Minibinder design against the PINIT domain of mouse E3 SUMO-protein ligase PIAS4

Target sequence: LGRLPTKTLKPEVRLVKLPFFNMLDELLKPTELVPQSAEKLQESPCIFALTPRQVEMIRNSRELQPGVKAVQVVLRICYSDTSCPQEDQYPPNIAVKVNHSYCSVPGYYPSNKPGVEPKRPCRPINLTHLMYLSSATNRITVTWGNYGKSYSVALYLVRQL

Starting binder: GSYEEIYEEAKRKMLEIIDNGGNPLVVIFEIYDREKEEGLDPEEFKKAFDEALEEVKDKAPYEYEEMKDGVELLLSQ

Backbone model:
Amino acid sequence: LGRLPTKTLKPEVRLVKLPFFNMLDELLKPTELVPQSAEKLQESPCIFALTPRQVEMIRNSRELQPGVKAVQVVLRICYSDTSCPQEDQYPPNIAVKVNHSYCSVPGYYPSNKPGVEPKRPCRPINLTHLMYLSSATNRITVTWGNYGKSYSVALYLVRQL
Amino acid sequence: GSYEEIYEEAKRKMLEIIDNGGNPLVVIFEIYDREKEEGLDPEEFKKAFDEALEEVKDKAPYEYEEMKDGVELLLSQ
């Protein structure tokens, strides 16, 4: 007599599972970065607050190294391609500001092979140390260059193993 | 701030980030944000960053190209 809801077949952006992390909560489902202007350089804000439970999970986790908690809020960025799970990939001119401070973003690794362009080691960006660990609202601002490729962002609460 | 103040701050911060394996592009956005609040002089900002970028080019050649574009994009807004 009970019925399960019929799930839509709409394609969704999915990120590959991170090795060495446990996913605890999805704070923001993969969401496309939509250009806000005709300019190349864009800003995309995201506003959210942690629940008291999420704050406790972060605060009670062990430090992996000074200032780095095992339970983290991470930003993941990928192509908006729905055909397969996506690895982390950054748009050009990427910068991530949390509240009033910019996060570190990895540089390029040079290639030793002639004619092969360097790869950027795109990885989840740990935002935790810049966030308000309270009920206060956090503002994440992603700056990115719009050169025609579509990217999506997602936020996760994770435990680094 | 003045060209000299921006140049010295940018160079110092970019070198520190490069030494730690990061992308120094963030320095451009950070200083731009501050200068916008305090009264941006686009010519002094561009001059300072053009010169600071030349100081880091050999250590971060791929980031250099991205940073040049970033300065131009910021100032075109």
């Amino acid at each position: 007599l009970g019925r399960l809801p019929t799930k839509t077949l709409k394609p969704e952006v999915r990120l590959v599972k991170l090795p060495f992390f446990n996913m605890l909560d999805e704070l923001l489902k993969p969401t496309e970065l939509v250009p806000q202007s005709a300019e190349k350089l864009q800003e995309s804000p995201c506003i959210f607050a942690l629940t008291p439970r999420q704050v406790e999970m972060i605060r009670n986790s062990r430090e992996l190294q000074p200032g780095v908690k095992a339970v983290q809020v991470v930003l993941r960025i990928c192509y908006s391609d729905t055909s397969c799970p996506q690895e982390d990939q950054y748009p050009p001119n990427i910068a991530v500001k949390v509240n009033h401070s910019y996060c570190s973003v990895p540089g390029y690794y040079p290639s030793n092979k002639p004619g092969v362009e360097p790869k950027r080691p795109c990885r989840p960006i740990n935002l935790t140390h810049l966030m308000y660990l309270s009920s206060a609202t956090n503002r994440i601002t992603v700056t990115w260059g719009n050169y025609g490729k579509s990217y999506s962002v997602a936020l996760y609460l994770v435990r680094q193993l | 701030g003045s060209y000299e103040e921006i140049y010295e701050e940018a160079k110092r911060k970019m070198l520190e980030i490069i030494d730690n394996g990061g992308n120094p592009l963030v320095v451009i956005f950070e200083i731009y944000d501050r200068e916008k609040e305090e009264g941006l002089d686009p010519e002094e900002f561009k001059k300072a960053f053009d010169e600071a970028l030349e100081e880091v080019k050999d250590k971060a050649p791929y980031e250099y190209e991205e940073m040049k574009d970033g300065v131009e994009l910021l100032l075109s807004q």

All structures and binding effects here were predicted, not measured, and may be mistaken.

The first round changed binder glutamate 66 to asparagine and glycine 70 to leucine, both in helix 4, and the design ranked lower than the starting sequence. Asn66 still hydrogen-bonded to target Asn93 and reached Pro92, but the shorter, neutral side chain gave up the salt bridge to target Arg120. Leu70 met target Leu41, while binder Phe29 and Leu73 lost their contact with it. Either mutation could have been responsible.

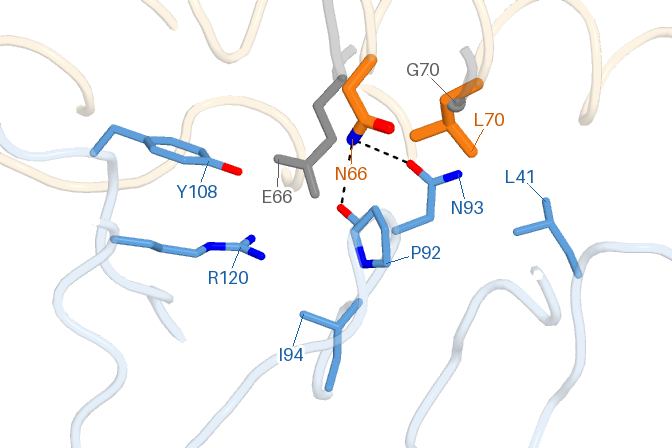
Glutamate 66 to asparagine and glycine 70 to leucine, with old side chains gray, new ones orange, and target residues, including Leu41, Asn93 and Arg120, blue. Dashes in these pictures mark polar contacts in a single prediction; the text follows the consensus of the predictions, so the two can differ.

Changing phenylalanine 29 to leucine in helix 2 and tyrosine 62 to aspartate in helix 4 gave a far poorer predicted binder. Phe29 had rested against target Leu41, Ala95, Tyr102 and Thr143, whereas the smaller leucine reached only Tyr102 and Thr143. Asp62 stayed against target Tyr108 and Pro118, whose rings probably suited an aromatic neighbor better than a charge. Binder Asp33 also lost its salt bridge to target Lys97.

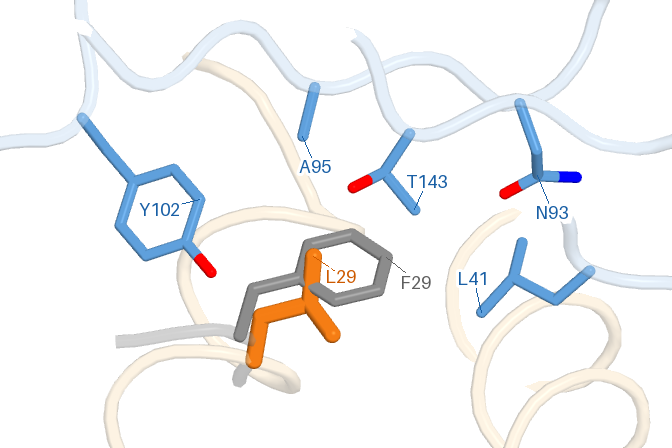
Phenylalanine 29 to leucine, beside target Leu41, Ala95, Tyr102 and Thr143.

Asparagine 23 to phenylalanine, in the loop before helix 2, came with leucine 73 to tyrosine in helix 4, and the pair ranked far worse. Phe23 lay along target Val105 to Gly107, and Tyr73 hydrogen-bonded to target Glu43. However, the binder shifted, losing the backbone hydrogen bonds from its Gly21 and Asn23 to target Gly107 and Val105. The new contacts apparently could not replace that backbone pairing.

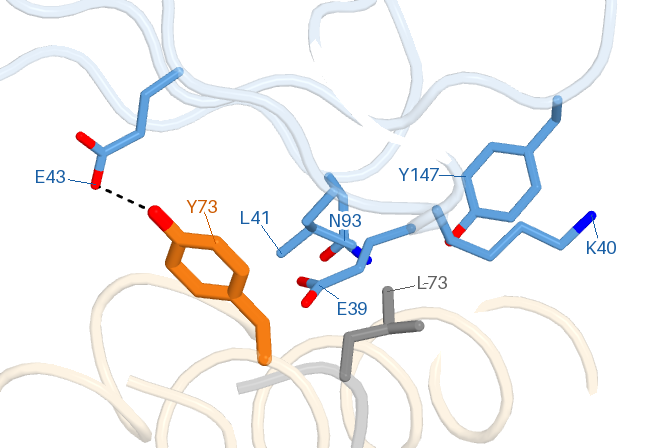
Leucine 73 to tyrosine, near target Lys40, Leu41 and Glu43.

With isoleucine 28 to phenylalanine in helix 2 and tyrosine 62 to aspartate, the binder ranked lower. Neither residue at position 28 made lasting contact with the target. Asp62 again sat against target Tyr108 and Pro118, while binder Phe29 lost contact with target Leu41. This reinforced the suspicion that position 62 needed its ring, although the aspartate was never tested alone.

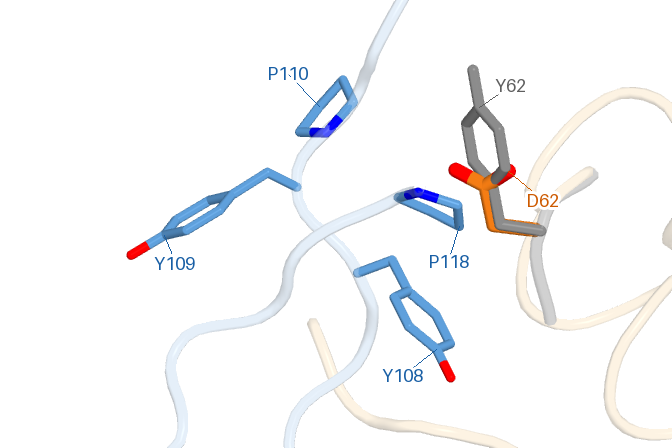
Tyrosine 62 to aspartate, beside target Tyr108, Pro110 and Pro118.

The next round changed leucine 25 to alanine and glutamate 30 to phenylalanine, both in helix 2, and ranked worse. Alanine no longer reached target Asn93, and binder Glu66 also loosened its hold on that residue. Phe30 leaned on target Tyr102, as the glutamate had. Thinner packing around target Asn93 was a plausible cause.

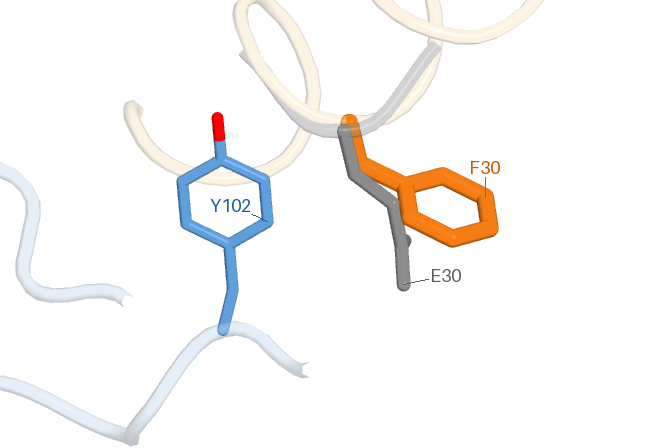
Glutamate 30 to phenylalanine, next to target Tyr102.

Valine 26 to glutamine in helix 2, combined with glutamate 66 to asparagine, produced a poorer predicted binder. Gln26 kept the contact with target Tyr102, but Asn66 again lacked the salt bridge to target Arg120. The binder also moved, trading its loop's backbone bonds to target Val105 and Gly107 for bonds to target Ile94 and Tyr108. Both the missing charge and the movement may have mattered.

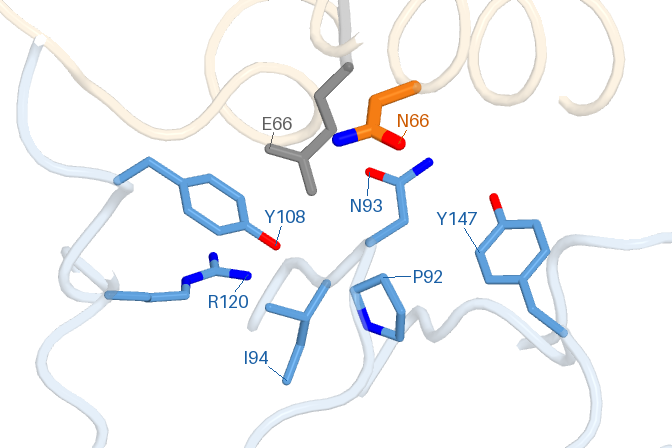
Glutamate 66 to asparagine, near target Pro92, Asn93 and Arg120.

When loop glycine 22 went to leucine and glutamate 30 to glutamine, the design ranked far lower. Gly22 had only grazed target Val105 to Gly107, and Glu30 had lain against target Tyr102. The variant could not be placed reliably, so its contacts offered no explanation. Glycine allows backbone angles that leucine disfavors, and the loop may have needed them.

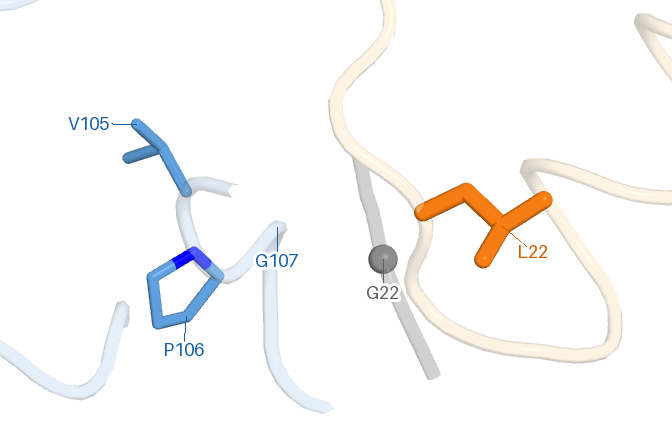
Glycine 22 to leucine, with target Val105, Pro106 and Gly107.

Leucine 25 to isoleucine and phenylalanine 29 to tyrosine came with alanine 52 to valine in helix 3. The design ranked higher and replaced the start as the parent sequence. Tyr29 kept the ring against target Ala95, Tyr102 and Thr143, though not Leu41, and added a hydrogen bond to the backbone of target Asn93. Binder Asp69 also gained a bond to target Tyr147. Ile25 only brushed the target and Val52 made no steady contact, so the new hydroxyl was an attractive explanation, but no variant isolated it.

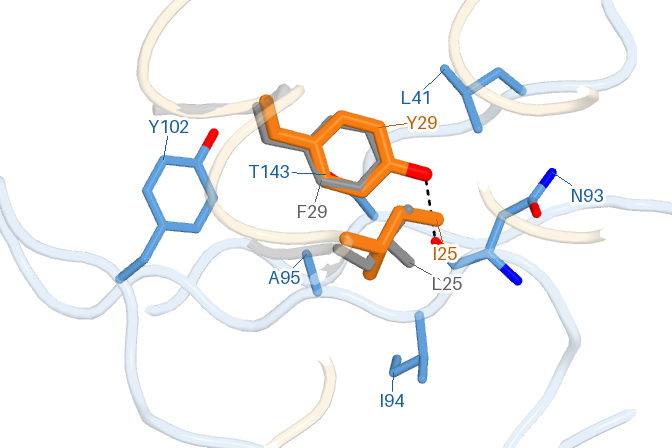
Phenylalanine 29 to tyrosine and leucine 25 to isoleucine, with target Asn93, Ala95, Tyr102 and Thr143.

Asparagine 20 to glutamine in helix 1 and phenylalanine 49 to isoleucine in helix 3 left the ranking about level, and the parent sequence was retained. Neither position engaged the target before or after. New contacts from binder Leu73 to target Tyr147 and binder Gln77 to target Glu39 brought no evident benefit.

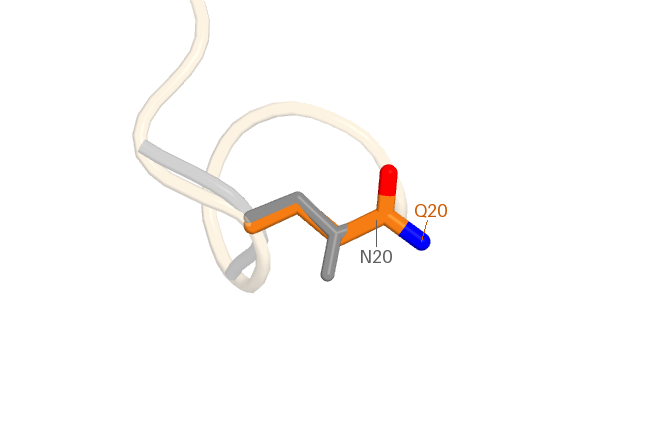
Asparagine 20 to glutamine, with no target residue close enough to draw.

Pairing phenylalanine 49 to isoleucine with glycine 70 to isoleucine made a slightly better predicted binder, and both mutations were carried forward. Gly70 had hardly reached target Asn93, but Ile70 packed against it, as binder Ile25 now did too. Since Ile49 remained off the interface, filling the space beside Asn93 seemed the likelier cause. Bulk alone was no guarantee: Leu70, in an earlier background and alongside Asn66, had met target Leu41 instead in a design that ranked lower.

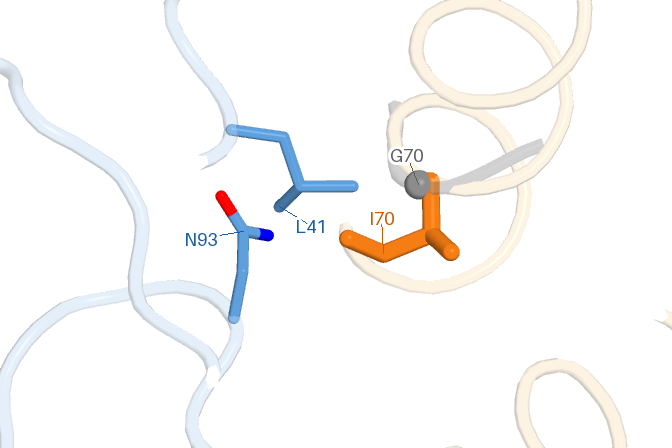
Glycine 70 to isoleucine, near target Leu41 and Asn93.

Aspartate 19 to glutamate in helix 1 and aspartate 41 to asparagine in a binder loop ranked about the same as the parent sequence and were not kept. Neither site held a steady contact with the target in either form, consistent with the neutral result.

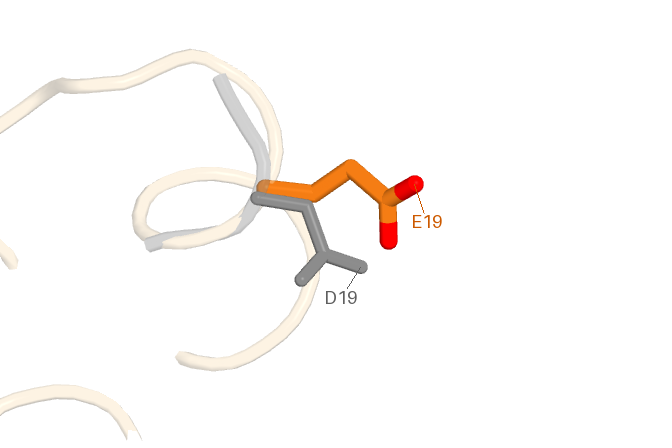
Aspartate 19 to glutamate, with no target residue within drawing range.

Another round combined tyrosine 29 to valine, glutamate 30 to tyrosine and, in helix 4, glutamate 63 to tryptophan. It ranked far worse, and no dependable binding arrangement emerged. In the parent sequence, Tyr29 and Glu63 had hydrogen-bonded to the target backbone at Asn93 and Tyr108 respectively, and Glu30 had touched target Tyr102. Removing the ring at position 29 while adding bulk at the other sites may have spoiled the fit.

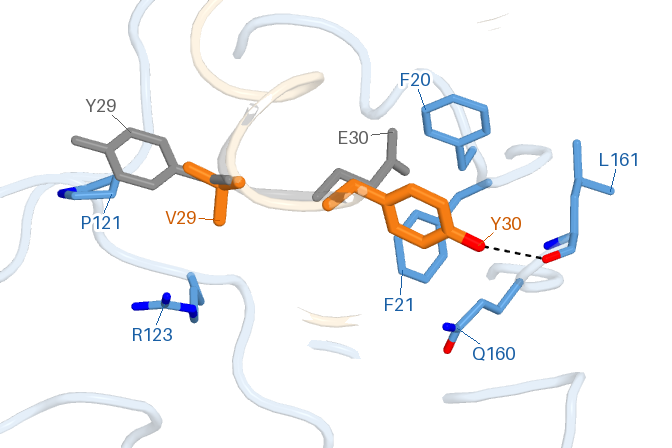
Tyrosine 29 to valine and glutamate 30 to tyrosine, with the old binder laid onto the new pose near target Phe20, Phe21, Pro121 and Arg123.

Aspartate 33 to glutamine in helix 2, tyrosine 62 to asparagine and leucine 73 to tyrosine together ranked lower. Gln33 reached the backbone of target His100, but reduced the salt bridge with target Lys97 to a hydrogen bond and left Tyr102. Asn62 kept the tyrosine's partners with less surface to offer them. Tyr73 exchanged target Lys40 for Glu39, while binder Tyr29 and Ile70 lost their contacts with target Asn93. The cost may have been spread across the interface.

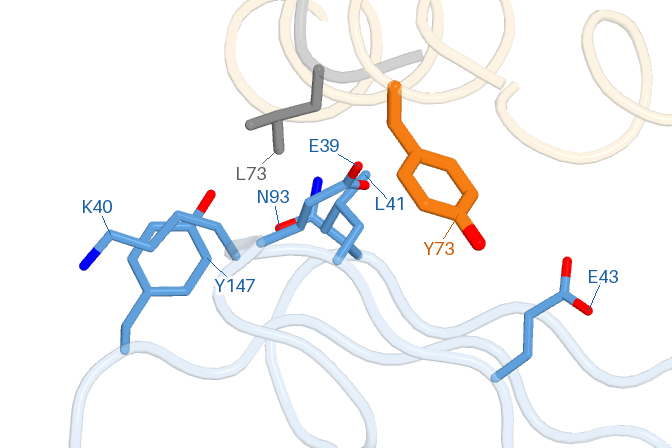
Leucine 73 to tyrosine, beside target Glu39, Lys40 and Leu41.

Asparagine 20 to glutamine, this time with leucine 53 to isoleucine in helix 3, ranked slightly higher, and both mutations were kept. Neither position touched the target consistently before or after, so the contacts did not explain the gain.

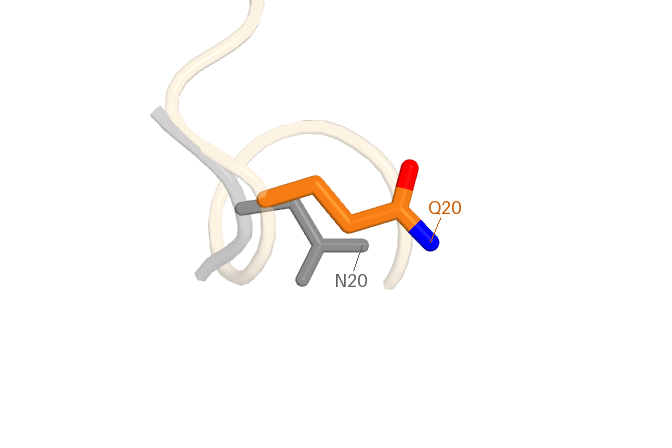
Asparagine 20 to glutamine, with no target residue near enough to appear.

That design was the best overall, ranking far higher than the start, with a confidently predicted interface. It carried the new residues Gln20, Ile25, Tyr29, Ile49, Val52, Ile53 and Ile70.

Final binder: GSYEEIYEEAKRKMLEIIDQGGNPIVVIYEIYDREKEEGLDPEEFKKAIDEVIEEVKDKAPYEYEEMKDIVELLLSQ

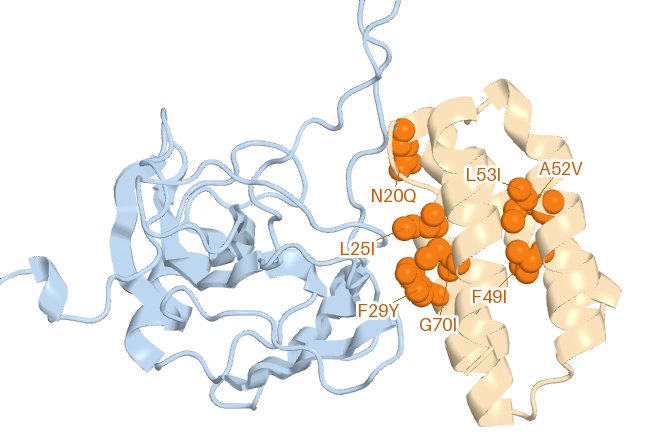
The whole final complex, with the target pale blue, the binder pale orange, and side chains that differ from the start as orange spheres.

The predictions favored a binder that surrounded target Asn93, with tyrosine at position 29 and glutamate at 66 bonding to its backbone, and isoleucines at 25 and 70 packed against it. Binder Val26, Tyr29, Glu30 and Asp33 covered target Tyr102, and acidic side chains at 33 and 66 paired with target Lys97 and Arg120. An aromatic ring at binder position 62 and glutamate at 63 held target Tyr108, leucines at 73 and 74 covered target Leu41, and the binder's Gly21 to Asn23 loop paired with the target backbone at Gly107 and Val105.

The predictions argued against bulky residues in that loop, neutral replacements at 33 or 66, smaller side chains at 25, 29 or 62, and aromatic ones at 30, 63 or 73. Because every round combined mutations, these preferences remained inferences for any single position.